# Exploring a nanobody interface, mutation by mutation

The target is a tRNA ligase phosphodiesterase domain-containing protein from an unclassified Trichocoleus.

Target sequence: MKGILWARLQSNLLLNPLYPNGQPHHITLRYGADRRWWFWLEGVHFVAVAQELAHNRRVQAIAVQLPWWVKILCTNPHPHITLSWIDGAKAKESNEMLSQPHTSFPIRLAVECRIEFKLFHD

Starting nanobody, numbered sequentially along its chain: QVQLVESGGGLVQPGGSLRLSCAASGFNLGDYVMNWYRQVPGQGLEWVTSILGTTFKIYADSVKGRFTVSRDNPKSTVSLQMNSLKPEDTGVYYCMAIPIQDETIPHWGQGTQVTVSS

Every structure and binding verdict here comes from computation, not from experimental measurement.

## 1. What do S50V and Q101E do?

The binder's Ser50, in CDR2, rests against target Trp40, while Gln101 in CDR3 only grazes target Thr75. With both mutated, computed binding stays about level.

Val50 keeps the tryptophan contact, and Glu101 hydrogen-bonds to target Arg30 through its backbone. The starting nanobody remains the parent sequence, which each design builds on until something outperforms it.

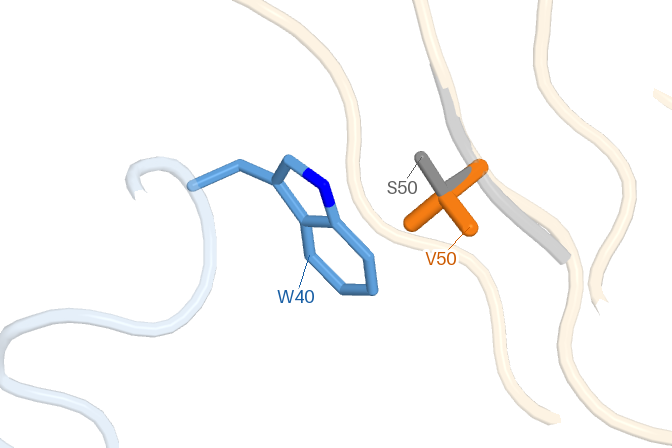
S50V beside target Trp40, with the old side chain in gray, the new one in orange and the target in blue. In every panel, a dashed line is a polar contact in that particular model; the discussion ignores those that don't recur across predictions.

## 2. How do T55S and I98L fare?

Thr55 in CDR2 touches target Trp68, and Ile98 in CDR3 lies against target Trp37 and Trp38. This design is favored by the calculation, so both mutations enter the parent sequence.

Ser55 hardly reaches Trp68, Leu98 keeps both tryptophans, and binder Val33 picks up target Trp40. Leucine branches farther from the backbone than isoleucine and may fit the rings better, but neither mutation can be credited alone.

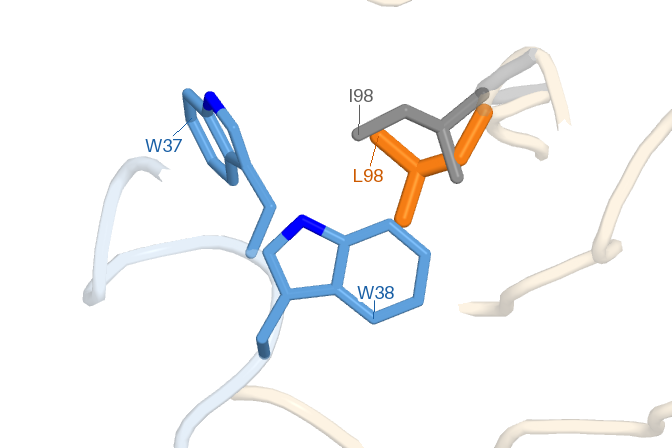
I98L with target Trp37 and Trp38.

## 3. What happens with F56I and M96W?

Phe56 in CDR2 contacts target Trp68 and Trp69, while Met96 in CDR3 meets target Trp37. Predicted affinity decreases sharply.

Ile56 reaches only Trp69, and Trp96 stays on Trp37. Elsewhere, binder Tyr37, Leu52 and Pro99 lose their respective contacts with target Trp37, Trp40 and Arg30. Removing a broad ring at one site and adding bulk at another may both unsettle the fit.

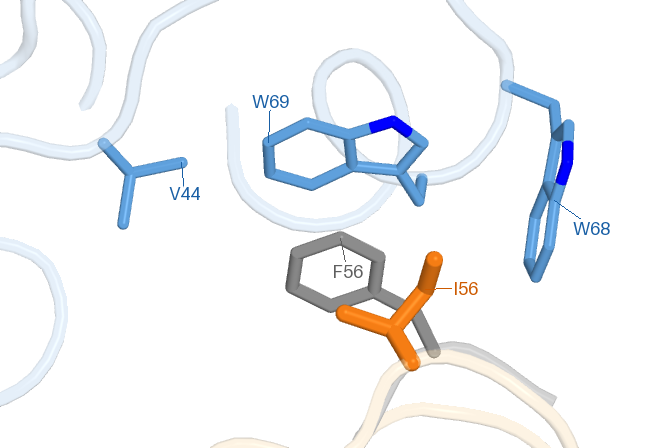
F56I near target Val44, Trp68 and Trp69.

## 4. What does L52I do on its own?

Leu52 in CDR2 sits among target Trp40, Trp69 and Leu73. With its isomer in place, computed binding goes up, and L52I joins the parent sequence.

Ile52 retains those partners and adds target Ile72, although binder Tyr37 slips off target Trp37. The gain belongs to this mutation alone. Since size and hydrophobicity hardly change, a closer shape match to the oily patch is the likely reason.

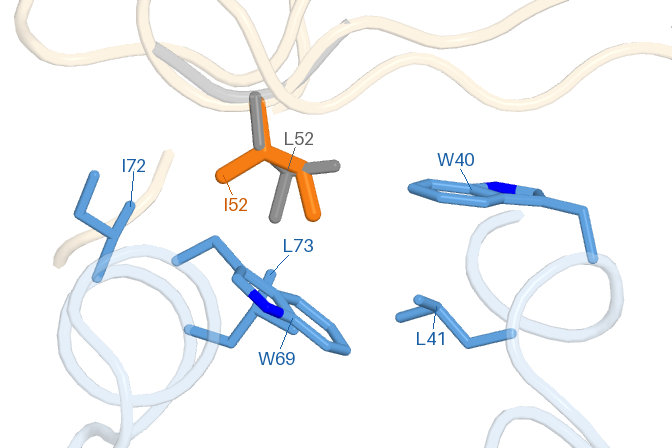
L52I among target Trp40, Trp69, Ile72 and Leu73.

## 5. Where do S50L and P106I lead?

Binder Ser50 adjoins target Trp40, and Pro106 in CDR3 leans on target Trp37. The pair of mutations is strongly disfavored by the calculation.

Both replacements keep their partners, and binder Ile58 gains target Leu41. However, binder Val33 and Ile52 lose Trp40, and framework Trp47 loses target Phe39. The larger side chains may hold their own contacts while displacing their neighbors.

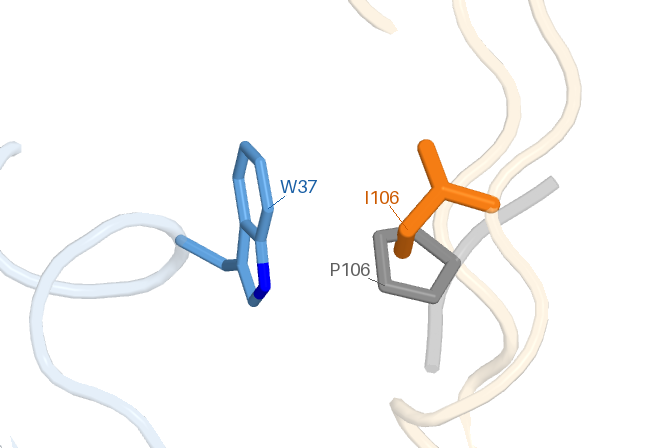
P106I next to target Trp37.

## 6. How does the interface respond to L98F and E103V?

Binder Leu98 touches target Trp37 and Trp38. Glu103, also in CDR3, forms a salt bridge with target Arg30 and lies along target Gly32 and Ala33. The new design is inferior by the score.

Phe98 keeps both tryptophans and binder Tyr37 regains Trp37, but Val103 merely brushes target Arg30 and Thr75. Losing a polar partner for the arginine is a plausible cost, though the larger ring at 98 could contribute.

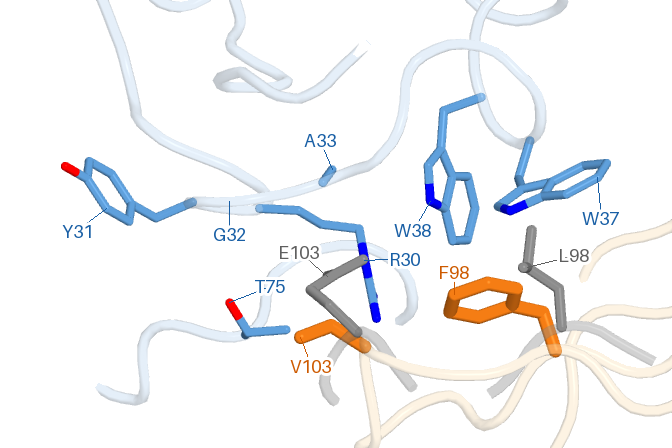
E103V and L98F with target Arg30, Gly32, Ala33, Trp37 and Trp38.

## 7. What comes of S50N and I58T?

Ser50 and Ile58, both in CDR2, contact target Trp40. By the model, mutating them makes the nanobody much less likely to bind.

Asn50 and Thr58 still touch that ring, so the contacts alone do not explain the drop. Perhaps an amide is costly to bury here, or threonine offers too little nonpolar surface.

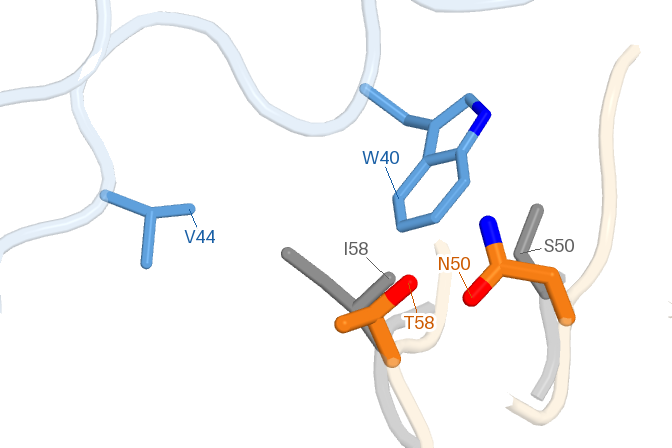
I58T and S50N near target Trp40 and Val44.

## 8. What is the effect of S55K and L98H?

Binder Ser55 skims target Trp68, while Leu98 rests on target Trp37 and Trp38. Predicted affinity is essentially unchanged, and the parent sequence stands.

Lys55 now lies against Trp68, and His98 keeps both tryptophans. Binder Tyr37 also reaches Trp37, and binder Glu103 hydrogen-bonds to Trp38. The extra contacts bring no net benefit, possibly because polar groups must shed water to make them.

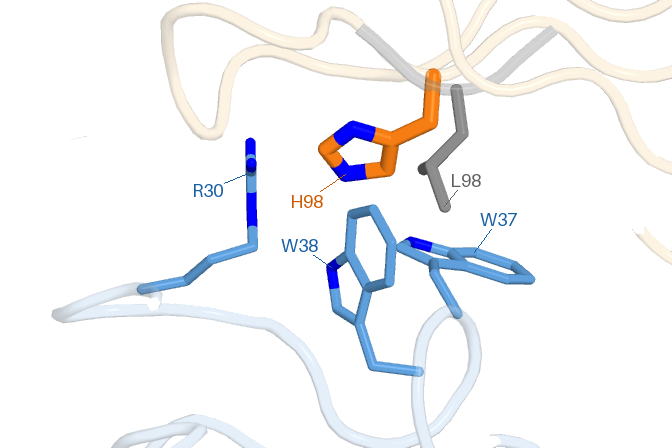
L98H with target Arg30, Trp37 and Trp38.

## 9. How do S50T and L98I play out?

Binder Ser50, beside target Trp40, gains a methyl group, and Leu98, against target Trp37 and Trp38, reverts to isoleucine. Computed binding goes down steeply.

The new residues keep those partners, but binder Val33 loses Trp38 and Trp40, and binder Ile52 loses Trp40. Disturbed packing nearby may be responsible. Branching at 50 is an incomplete explanation, since valine is tolerated in the first design.

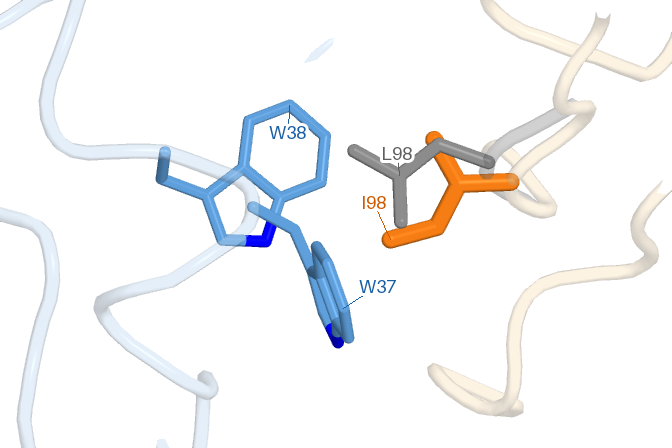
L98I beside target Trp37 and Trp38.

## 10. What if L98I is paired with I100T?

Binder Leu98 again starts against target Trp37 and Trp38. Ile100 in CDR3 touches target Ile72 and hydrogen-bonds through its backbone to target Arg30. The calculation has no real preference, so neither mutation is kept.

Both positions preserve their contacts. Binder Gln101 gains hydrogen bonds to the backbone of target Ile72 and Cys74, while binder Ile52 loses target Leu73. Gains and losses may cancel, and isoleucine at 98 is evidently acceptable in this combination.

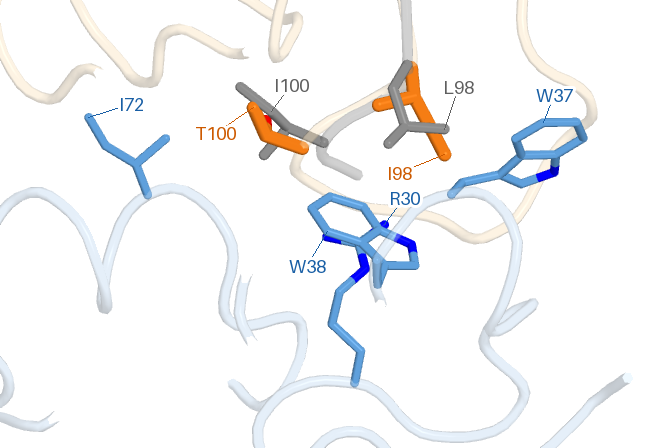
I100T and L98I with target Arg30, Trp37, Trp38 and Ile72.

## 11. What follows from Q101N and P106W?

Binder Gln101 makes only glancing contact with target Arg30 and Thr75, and Pro106 sits on target Trp37. Predicted affinity decreases.

Asn101 has no lasting partner, while Trp106 stays on Trp37. Binder Glu103 gains a hydrogen bond to target Trp38 but leaves target Gly32, and the backbones of binder Pro99 and Asp102 release Arg30. Proline's rigid ring may help hold CDR3 in shape, though the shorter residue at 101 could also matter.

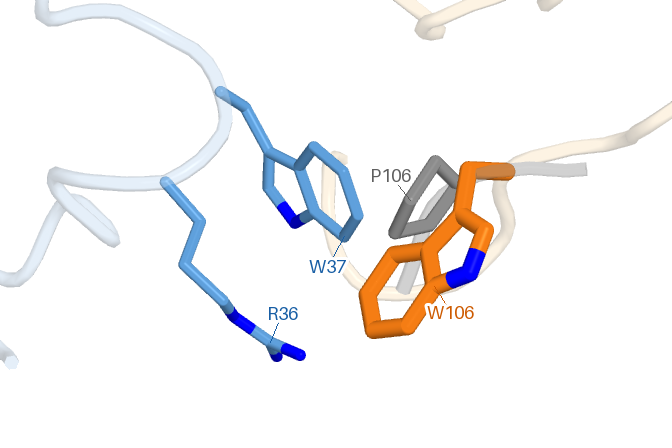
P106W near target Arg36 and Trp37.

## 12. What do F56Y and I100F change?

Binder Phe56 spans target Trp68 and Trp69, while Ile100 meets target Ile72 and makes a backbone hydrogen bond to target Arg30. The result is less likely to bind, by the model.

Tyr56 and Phe100 maintain all of this, but binder Pro99 loses its bond to Arg30, and binder Glu103 leaves target Gly32. Making room for either larger side chain may nudge CDR3 out of position.

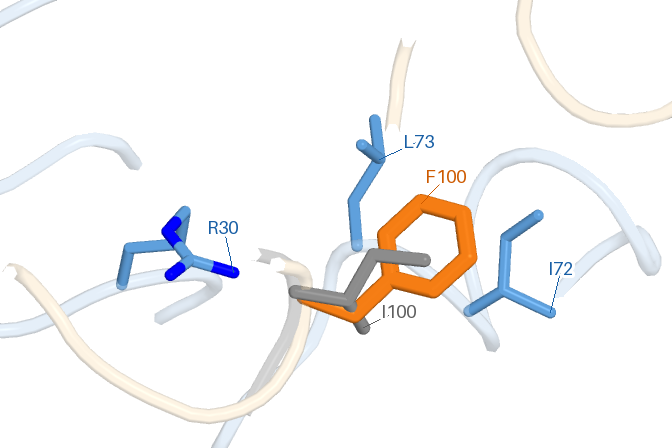
I100F with target Arg30, Ile72 and Leu73.

## 13. How does L98W fare alone?

Binder Leu98, in contact with target Trp37 and Trp38, becomes a tryptophan itself. By the score, this design is far inferior.

Trp98 touches both rings, and binder Tyr37 gains Trp37. Yet target Arg30 loses its salt bridge with binder Glu103 and its hydrogen bond to the backbone of binder Asp102. The large indole probably crowds the adjacent polar network.

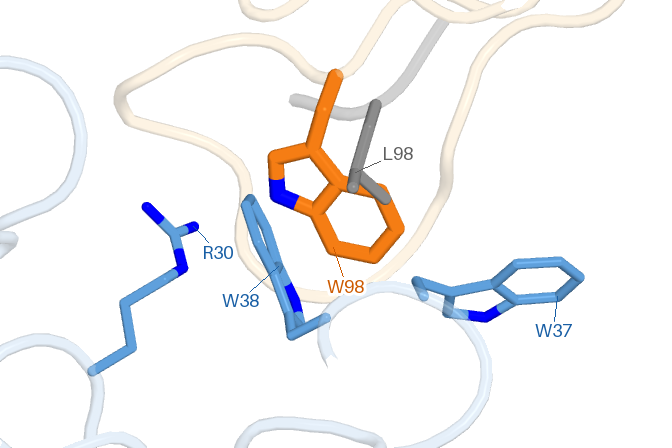
L98W among target Arg30, Trp37 and Trp38.

## 14. What about I52Y with L98R?

Binder Ile52 nestles among target Trp40, Trp69, Ile72 and Leu73, and Leu98 lies on target Trp37 and Trp38. The calculation heavily disfavors the combination.

The model cannot place this nanobody reliably, so its new contacts are unknown. Tyrosine may be too large for the hydrophobic patch, and arginine would bring positive charge near target Arg30.

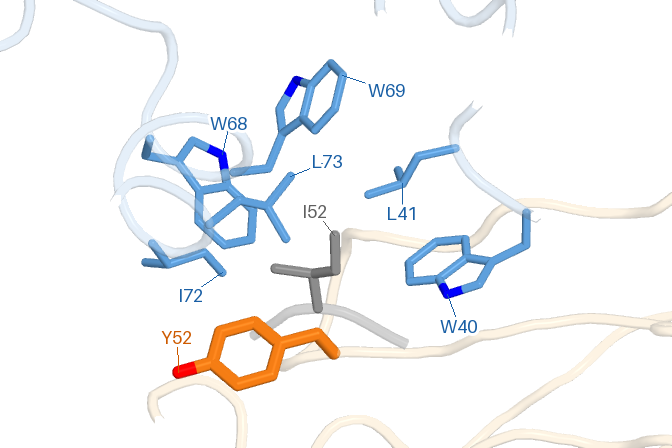
I52Y with target Trp40, Trp69, Ile72 and Leu73.

## 15. Where do F56L and P106S take the design?

Binder Phe56 covers target Trp68 and Trp69, and Pro106 abuts target Trp37. Computed binding goes down a long way.

Leu56 holds only Trp69, while Ser106 still meets Trp37. Binder Glu103 shifts from target Gly32 toward target Asp34 and Trp37, and binder Pro99 and Asp102 lose their backbone bonds to target Arg30. Both the lost aromatic contact and a rearranged CDR3 could contribute.

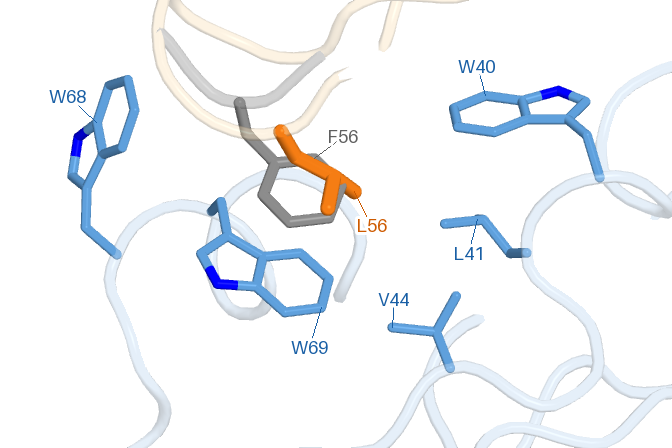
F56L near target Trp40, Trp68 and Trp69.

## 16. What happens when F56L accompanies L98F?

Binder Phe56, on target Trp68 and Trp69, trades residue types with Leu98, on target Trp37 and Trp38. The swap brings a large decrease in predicted affinity.

Leu56 again misses Trp68. Phe98 keeps its tryptophans, but binder Glu103 loses target Gly32. Every design without a ring at 56 loses that Trp68 contact and falls sharply, suggesting a need for an aromatic face, although none tests this alone.

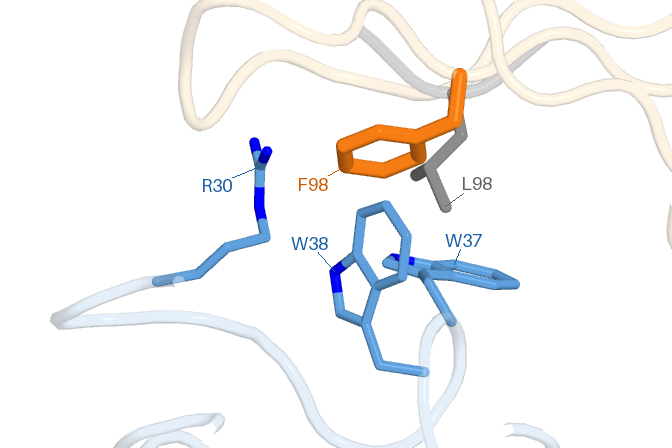
L98F beside target Arg30, Trp37 and Trp38.

## 17. How do P99W and E103N compare with the parent sequence?

In CDR3, Pro99 hydrogen-bonds to target Arg30 through its backbone, while Glu103 pairs with that arginine's charge and touches target Gly32 and Ala33. The design is roughly equal by the score and is not carried forward.

Trp99 preserves the backbone bond. Asn103 stays on Gly32 and Ala33 and hydrogen-bonds to Arg30 and the backbone of target Tyr31. Neutral hydrogen bonds seem able to stand in for the salt bridge here.

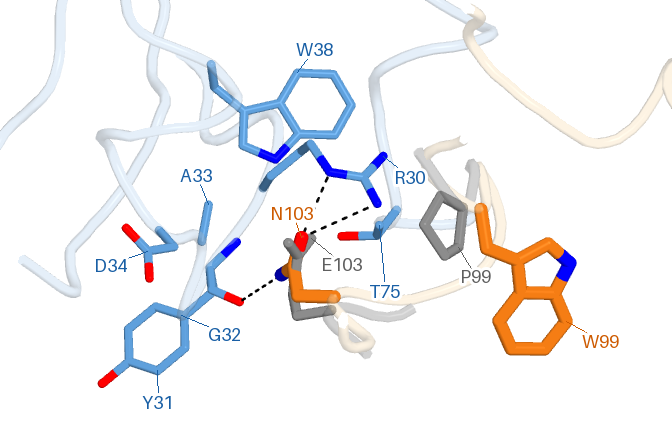
E103N and P99W with target Arg30, Tyr31, Gly32 and Ala33.

## 18. What results from I52K and E103M?

Binder Ile52 contacts target Trp40, Trp69, Ile72 and Leu73, while Glu103 engages target Arg30, Gly32 and Ala33. The model rates this nanobody far less likely to bind.

No dependable binding arrangement emerges, so any explanation rests on chemistry. Lysine would put a charge in an oily patch, and methionine cannot reproduce glutamate's polar bonds to Arg30.

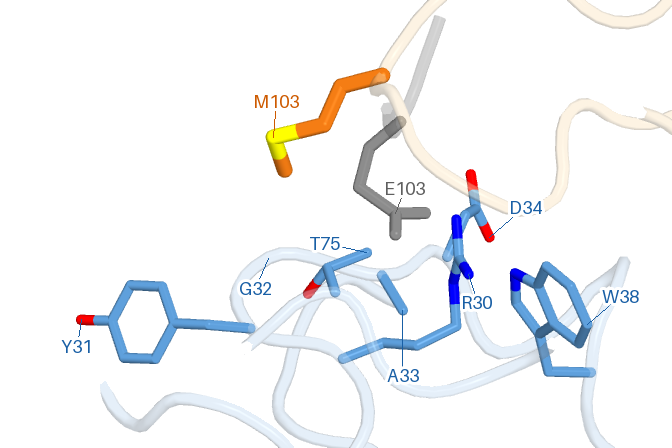
E103M, overlaid on the parent sequence's pose, near target Arg30, Gly32 and Ala33.

## 19. What does L98K do alongside E103N?

Binder Leu98 sits against target Trp37 and Trp38, and Glu103 forms its salt bridge with target Arg30. Predicted affinity decreases greatly.

Lys98 still touches the tryptophans but brings its positive charge close to Arg30. Asn103 hydrogen-bonds to Arg30 and the backbone of target Tyr31 and Gly32, while binder Met96 loses Trp37 and binder Pro99 loses Arg30. Since E103N is tolerated alongside P99W, repulsion from lysine is the likelier cause, perhaps worsened by removing glutamate's countercharge.

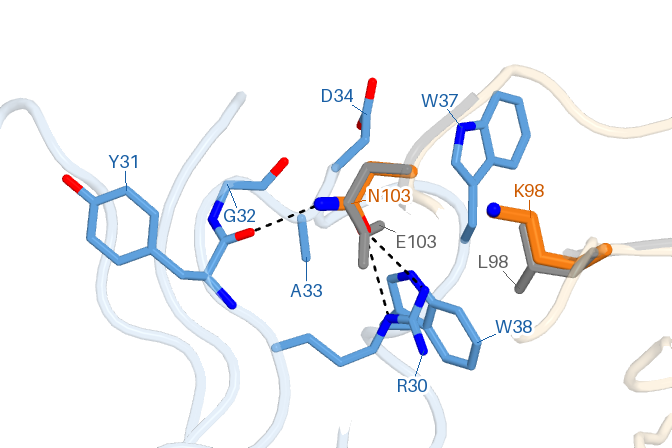
E103N and L98K with target Arg30, Tyr31, Gly32, Trp37 and Trp38.

## What this target wants from a binder

The best design carries L52I, T55S and I98L. Its predicted affinity is far higher than the starting nanobody's, and its interface is modelled with confidence.

Final sequence: QVQLVESGGGLVQPGGSLRLSCAASGFNLGDYVMNWYRQVPGQGLEWVTSIIGTSFKIYADSVKGRFTVSRDNPKSTVSLQMNSLKPEDTGVYYCMALPIQDETIPHWGQGTQVTVSS

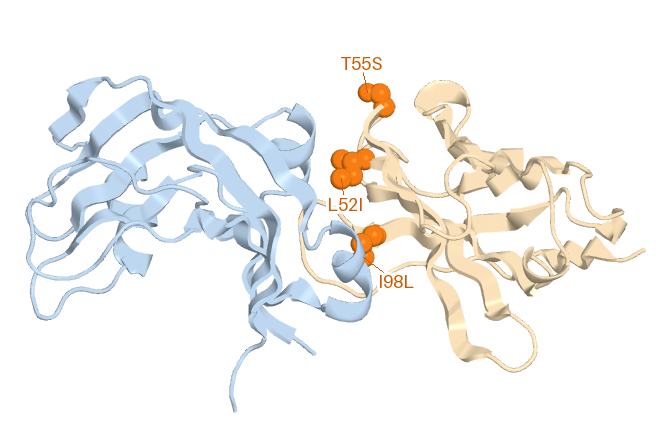
The whole final complex, with the target in pale blue, the binder in pale orange and side chains that differ from the start as orange spheres.

The predictions favor closely fitted hydrophobic side chains against the target's tryptophan-rich helices. In CDR2, that means isoleucine at 52, facing target Trp40, Trp69, Ile72 and Leu73, and phenylalanine at 56, spanning target Trp68 and Trp69. Binder Val33, Trp47, Ser50 and Ile58 surround Trp40, while position 55 appears more permissive.

In CDR3, they favor a medium-sized, uncharged residue such as leucine at 98, against target Trp37 and Trp38, with binder Met96, Pro106 and framework Trp108 also covering Trp37. Target Arg30 anchors the polar side, bonding to the backbones of binder residues 99, 100 and 102 and to an acceptor at 103, either glutamate or possibly asparagine.

The calculations argue against tryptophan at 98 and, on evidence from paired mutations, against positive charge at 52 or 98, tyrosine at 52, losing the ring at 56, nonpolar residues at 103 and replacing Pro106. Designs with leucine, asparagine or threonine at 50 also fare poorly. Many disfavored mutations keep their own contacts while their neighbors lose theirs, so the predictions favor modest changes in shape that leave the surrounding interface intact.